# Side-chain substitutions in a minibinder against a DUF2693 domain-containing protein

The target is a DUF2693 domain-containing protein from Bacteroidales.

Target sequence: MKVNKSKLFKIAHAILRKGEAENFSQALKSAWKAIKVYSRMLVGSVEFTFKKVNGEIRHAIGTLFNLNYVRKATGEGDTKNADVISFWDCEKEAFRSFKAATLI

Starting minibinder sequence: SPFYDRFESLVLNGGSYSQLVGVLAAAMKKYEHDFSEDEMDAAVDLFAQMESLISQIIAGDLSKKPKVLELMRQFLKVLEEAEKRAAAERARNQ

Predicted structure:
């Protein structure tokens, strides 16, 4: 897998701007973890864990493989929400999203 | 390397957190190529270790200066090897 550094830095800066990391290295680690999950979802289903807004831990199975949502994900050029990853939730059978900083 | 010299100067002369971290970020952005996953894993890990040491140096633990300079050399080596790999791939694909 080849990584676009521009995407990595866009996600990291969005995390910092929202006050969701203590420093840039923590934002960078969260951004890298999110990119790995995203990239793996493009080619199959991925198990991952994130903290919901209400504080509950969610264990999810998500995918972006061969979905029309992949075309809409091109809107990830939105710098303000670069840290929001949308996915097809295989258990809930609906699109959901998580913020990169909430990945566990 | 100009990134090493600038970083070393800032470390030795009491540069700010944002100046020091800024050199690390600028170095990563300078190499216009796609990293492999292993290259990015290494770069992010070294960045995080250096940021931690920078914070300790700023907080007054000057004994961490030699280590952060050693990690800077390793960090730049990772970036330079990634660029060599990417350049070789571009040359083969002409």
């Amino acid at each position: 897998m080849k990584v676009n550094k521009s995407k990595l830095f866009k996600i990291a800066h969005a995390i910092l701007r929202k006050g969701e990391a203590e420093n840039f290295s923590q934002a960078l680690k969260s951004a890298w973890k999110a990119i790995k999950v995203y990239s793996r979802m493009l080619v199959g289903s991925v198990e991952f864990t994130f903290k919901k807004v209400n504080g509950e831990i969610r264990h999810a199975i998500g995918t972006l493989f061969n979905l029309n949502y992949v075309r809409k994900a091109t809107g990830e050029g939105d710098t303000k929400n670069a840290d929001v990853i949308s996915f097809w939730d295989c258990e809930k059978e609906a699109f959901r999203s998580f913020k990169a900083a909430t990945l566990i | 390397s100009p990134f090493y010299d600038r970083f070393e100067s800032l470390v030795l002369n009491g540069g700010s957190y944002s100046q020091l971290v800024g050199v690390l970020a600028a170095a990563m952005k300078k190499y216009e190529h796609d990293f492999s996953e292993d290259e990015m894993d290494a770069a992010v890990d070294l960045f995080a270790q250096m940021e931690s040491l920078i914070s300790q140096i700023i907080a007054g633990d000057l004994s961490k200066k030699p280590k952060v300079l050693e990690l800077m050399r390793q960090f730049l080596k990772v970036l330079e090897e990634a660029e060599k790999r990417a350049a070789a791939e571009r040359a083969r694909n002409q």

All structures and effects on binding are computed rather than measured, and may be mistaken.

## Asp41 to Ile

The starting design serves as the first reference. Its Asp41, in helix 3, lies against target Trp32, hydrogen-bonds to it and forms a salt bridge with target Lys36. Mutation to Ile is predicted to diminish binding, so Asp stays.

Isoleucine still touches Trp32 but can make neither polar interaction, which probably explains the decline. Binder Glu37 also loses its salt bridge to target Arg40, and hydrogen bonds gained elsewhere apparently do not compensate.

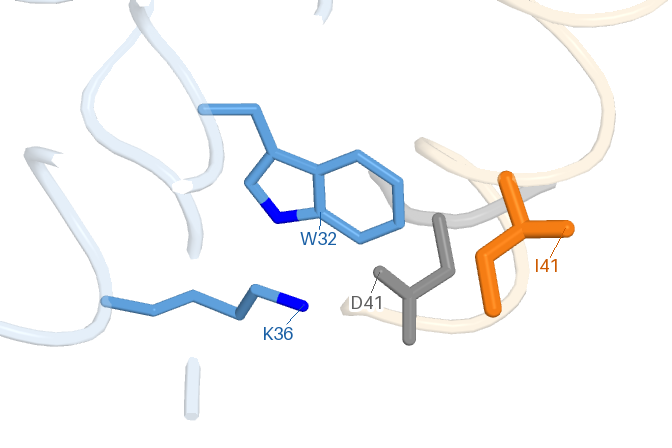
Asp41 to Ile, with the old side chain in gray, the new one in orange, and target Trp32 and Lys36 in blue. Dashes in these pictures mark polar contacts in a single prediction; the text counts only contacts that most of the models share.

## Lys29 to Trp

Binder Lys29, in helix 2, rests against target Phe9. With Trp in its place, expected affinity is about the same, and the reference stands. The indole reaches target Lys5 and Ser6 as well as Phe9, so broader contact alone seems insufficient here.

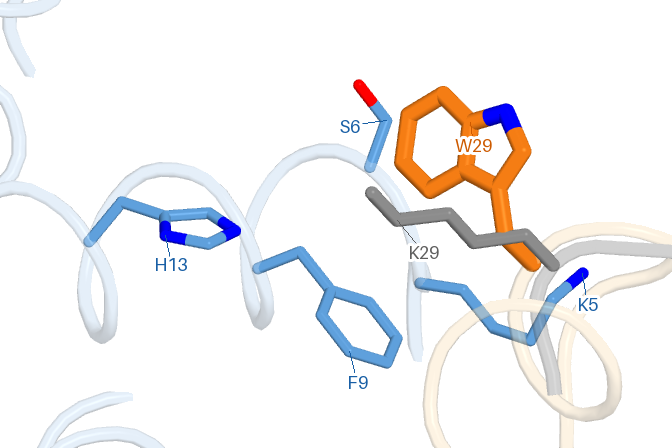
Lys29 to Trp beside target Lys5, Ser6, Phe9 and His13.

## Glu51 to Gln

Glu51, in binder helix 3, touches target Asn23 and Ser25 and hydrogen-bonds to the serine. Exchanging it for neutral Gln is expected to reduce affinity, and the candidate is set aside.

Glutamine hydrogen-bonds to both target residues, so the local contacts do not explain the result. A charged carboxylate may be the better acceptor here, although the loss of a distant backbone hydrogen bond between binder Phe35 and target Val3 could also contribute.

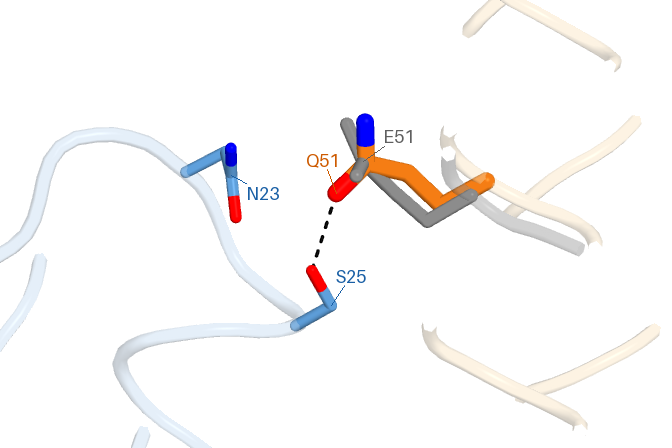
Glu51 to Gln with target Asn23 and Ser25.

## Glu89 to Ala

This candidate replaces Glu89 of binder helix 4, a salt-bridge partner of target Lys2, with Ala. Predicted binding hardly changes, and Glu is retained. Alanine makes no lasting contact with the target, which suggests that the bridge contributes little, as is common for ion pairs exposed to water.

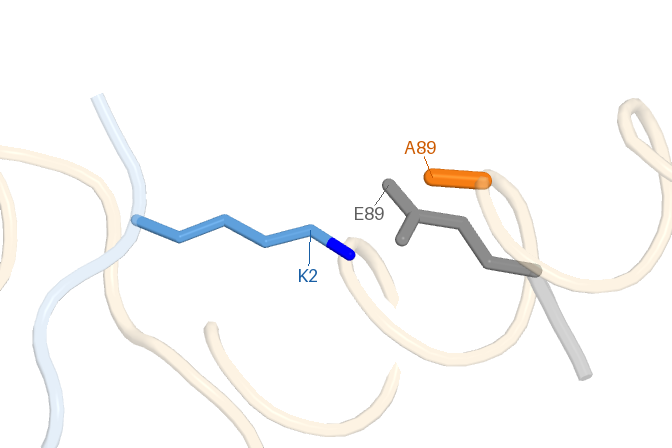
Glu89 to Ala with target Lys2.

## Val44 to Leu

In binder helix 3, Val44 sits against target Leu28 and Lys29. Lengthening it to Leu is predicted to boost binding, and this candidate becomes the reference.

Leucine contacts target Leu28 and Trp32. Further along the helix, binder Phe47 now meets target Ser25, and binder Glu51 gains hydrogen bonds to the backbone of target Phe24 and Ser25. Leucine reaches further than valine and suits a helix better, so it may seat this whole stretch more closely on the target.

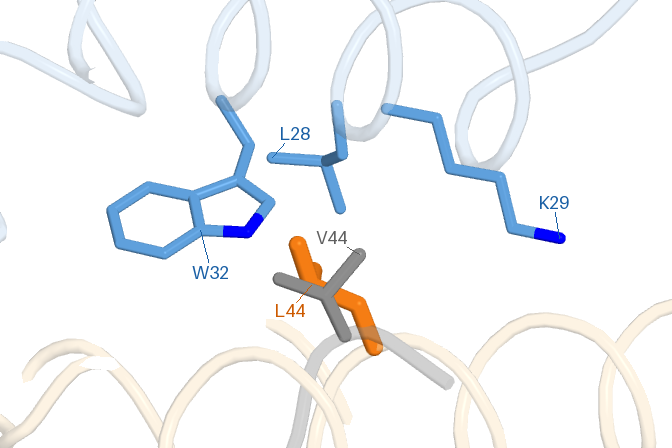
Val44 to Leu among target Leu28, Lys29 and Trp32.

## Phe35 to Trp

Phe35 occupies the loop between binder helices 2 and 3, where it leans on target Lys5. Enlarging it to Trp is expected to leave affinity much as it is, and the mutation is not kept. Tryptophan meets the same lysine, and its extra surface finds no new partner.

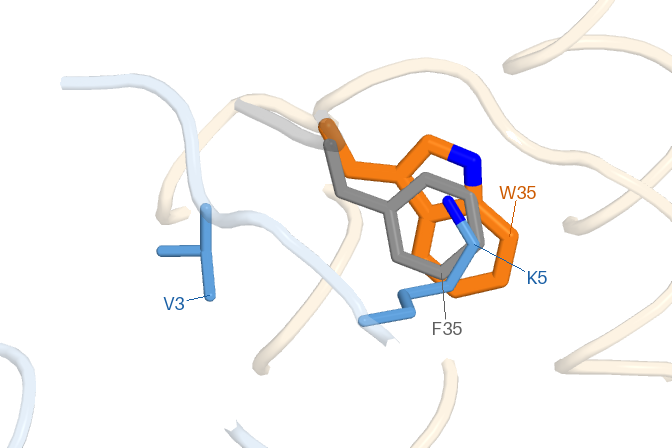
Phe35 to Trp near target Val3 and Lys5.

## Phe35 to Leu

The same binder Phe35, still against target Lys5, is next changed to Leu. The mutation is expected to enhance affinity and joins Leu44 in the reference.

A hydrogen bond from the backbone of Leu35 to target Lys5 replaces the ring's contact. Removing aromatic bulk plausibly lets the lysine approach the main chain of the loop.

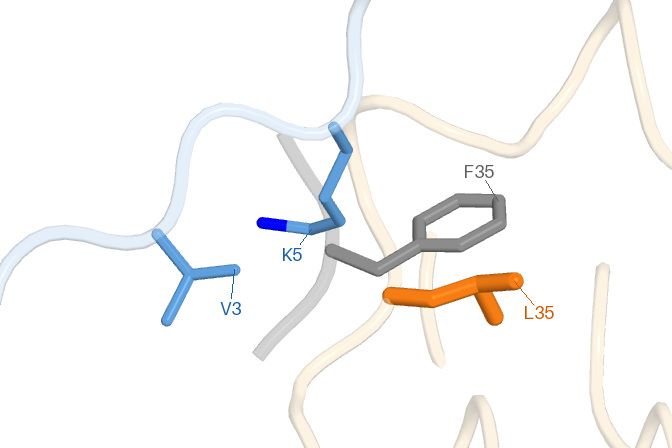
Phe35 to Leu near target Val3 and Lys5.

## Glu32 to Leu

Glu32, in binder helix 2, only grazes target Lys5, Ser6, Leu8 and Phe9. Placing Leu here is predicted to boost binding, so it is carried forward with Leu35 and Leu44.

The new side chain settles against target Lys5. Although lysine ends in a positive charge, its stem is hydrocarbon, and the nearby Leu8 and Phe9 are nonpolar. This patch probably suits leucine better than a carboxylate that is costly to remove from water.

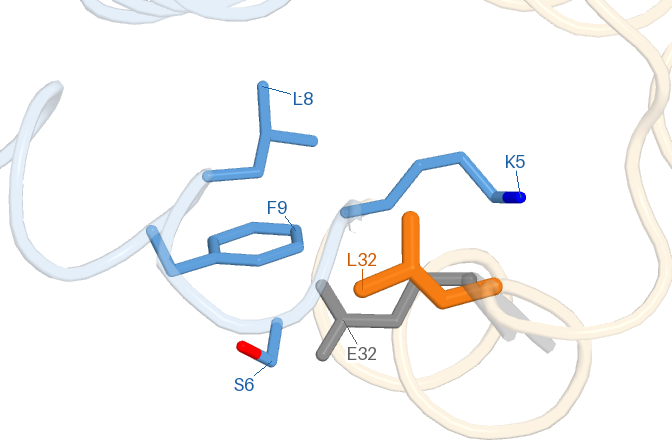
Glu32 to Leu with target Lys5, Ser6, Leu8 and Phe9.

## Ala25 to Glu

Binder Ala25, also in helix 2, makes marginal contact with target Phe9 and Phe24. Mutation to Glu has no clear effect on predicted binding and is not adopted.

Glutamate lies against both rings and hydrogen-bonds to target His13, while binder Leu32 gains contact with Phe9. The cost of placing a charge beside nonpolar rings may cancel these gains.

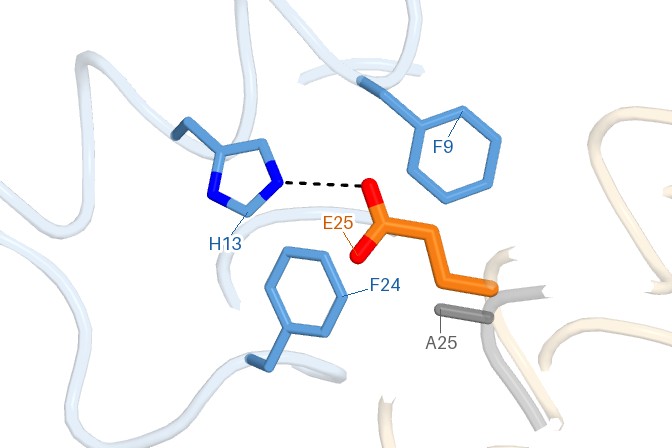
Ala25 to Glu beside target Phe9, His13 and Phe24.

## Leu12 to Gln

Gln replaces Leu12, a residue of binder helix 1 with no persistent target contact. Expected affinity stays level, leaving the reference in place. Glutamine also remains clear of the target, consistent with a position outside the interface.

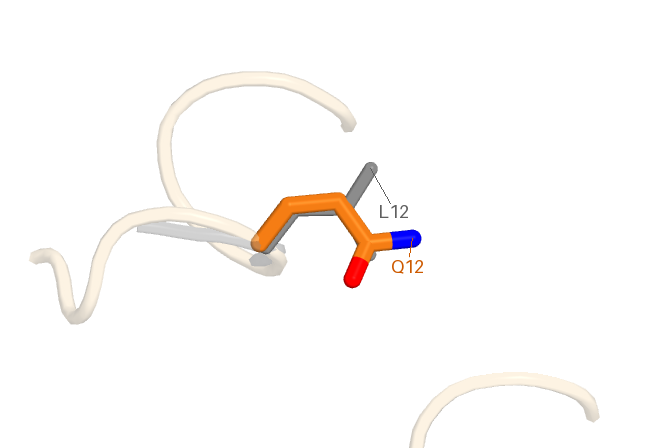
Leu12 to Gln, with no target residue close enough to draw.

## Ala42 to Lys

Ala42 belongs to binder helix 3 but does not engage the target. The Lys candidate is predicted to bind about as well as the reference, which keeps Ala. Even this long, charged side chain finds no stable partner on the target, presumably because it points away.

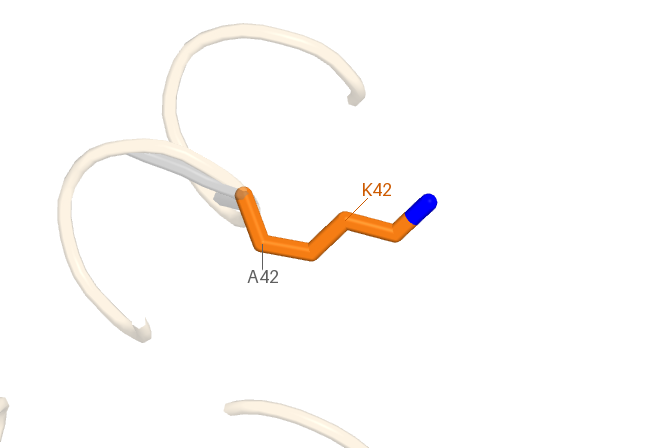
Ala42 to Lys, with no target residue near enough to show.

## Lys29 to Gln

Binder Lys29, which touches target Phe9 from helix 2, is now changed to Gln. Little difference in affinity is expected, and Lys remains.

Glutamine preserves the contact, and binder Leu32 additionally reaches target Leu8 and Phe9. Since both Trp and Gln perform like Lys, the positive charge appears dispensable at this position.

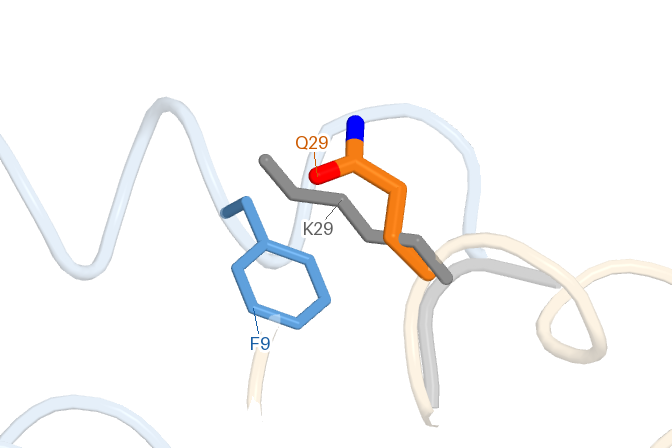
Lys29 to Gln next to target Phe9.

## Leu35 to Thr

In the binder loop, Leu35 hydrogen-bonds through its backbone to target Lys5. Substituting Thr is predicted neither to boost nor to diminish binding appreciably, so the reference keeps Leu.

The backbone bond survives, although binder Met40 loses contact with target Leu8. Threonine matches leucine, while tryptophan matches the less favorable phenylalanine, which suggests that avoiding a bulky ring matters more than hydrophobicity.

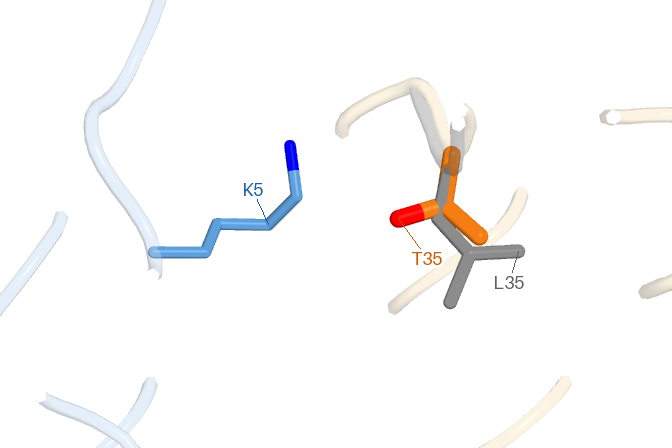
Leu35 to Thr next to target Lys5.

## Asp41 to Glu

This mutation extends binder Asp41, the helix 3 partner of target Trp32 and Lys36, by one methylene group to give Glu. Expected affinity is essentially unchanged, and Asp is kept.

Glutamate maintains both the hydrogen bond to Trp32 and the salt bridge with Lys36. Taken with the Ile candidate, this implies that the site needs a carboxylate but tolerates some variation in reach.

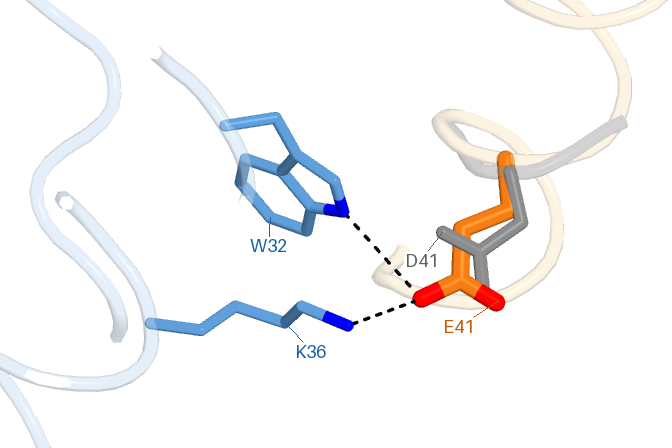
Asp41 to Glu with target Trp32 and Lys36.

## Glu80 to Asp

Glu80, in binder helix 4, has no regular partner on the target. Shortening it to Asp leaves predicted binding about the same, and the reference is unaltered. Aspartate keeps the charge and likewise stays out of the interface, which probably accounts for the similarity.

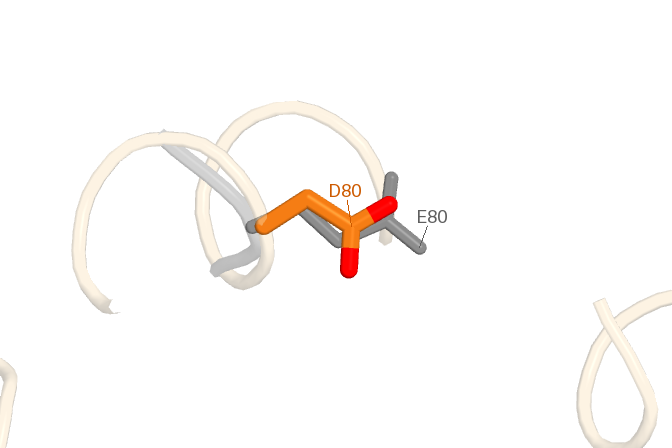
Glu80 to Asp, with no target residue within drawing range.

## Ile58 to Met

Binder Ile58 lies late in helix 3, without sustained target contact. A change to Met is expected to have little effect on affinity and is not carried forward. Methionine does not engage the target either, so the exchange seems incidental to the interface.

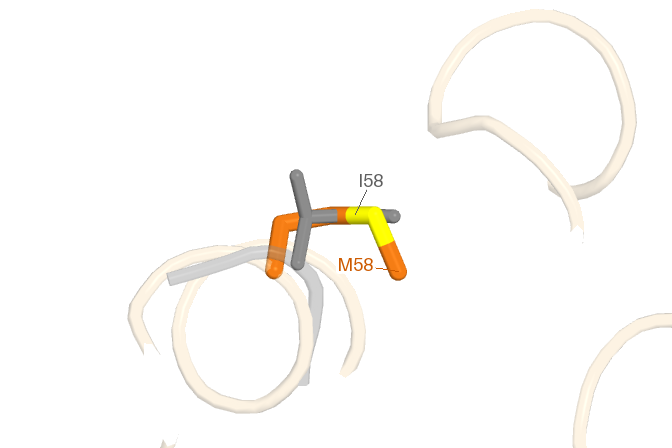
Ile58 to Met, with no target residue close enough to appear.

## The final design and the preferences of the target

The best design overall combines Val44 to Leu, Phe35 to Leu and Glu32 to Leu. Together these mutations are predicted to boost binding greatly over the starting design, and the interface is modelled with confidence.

Final sequence: SPFYDRFESLVLNGGSYSQLVGVLAAAMKKYLHDLSEDEMDAALDLFAQMESLISQIIAGDLSKKPKVLELMRQFLKVLEEAEKRAAAERARNQ

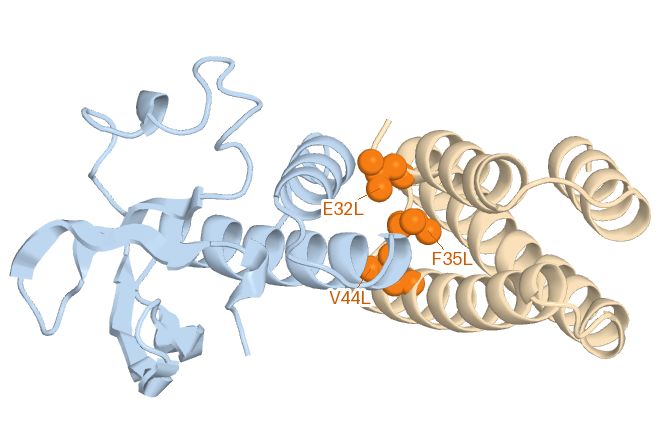
The final complex, with the target in pale blue, the binder in pale orange and the side chains that differ from the start as orange spheres.

The predictions favor a hydrophobic ridge along binder helix 3. Met40 covers target Lys5, Leu8 and Trp32, while Phe47 covers target Phe24, Ser25 and Leu28. Between them, position 44 fares better as Leu than as Val, meeting target Leu28, Lys29 and Trp32 in the final model.

Acidic residues flank this ridge. At one end, binder Glu37 pairs with target Arg40, and Asp or Glu at position 41 engages target Trp32 and Lys36. At the other, binder Glu51 hydrogen-bonds to target Ser25 and the backbone of Phe24. The roles of Glu37, Met40 and Phe47 rest on modelled contacts alone, since none is varied.

Around target Lys5, the predictions favor nonpolar Leu at binder position 32 and a nonaromatic residue, Leu or Thr, at position 35, whose backbone can bond to the lysine. They argue against Glu at binder position 32, an aromatic ring at 35, and exchanging the acids for Ile at 41 or Gln at 51. Extra contacts from binder positions 25 and 29, like the substitutions away from the interface, bring no clear gain in expected affinity.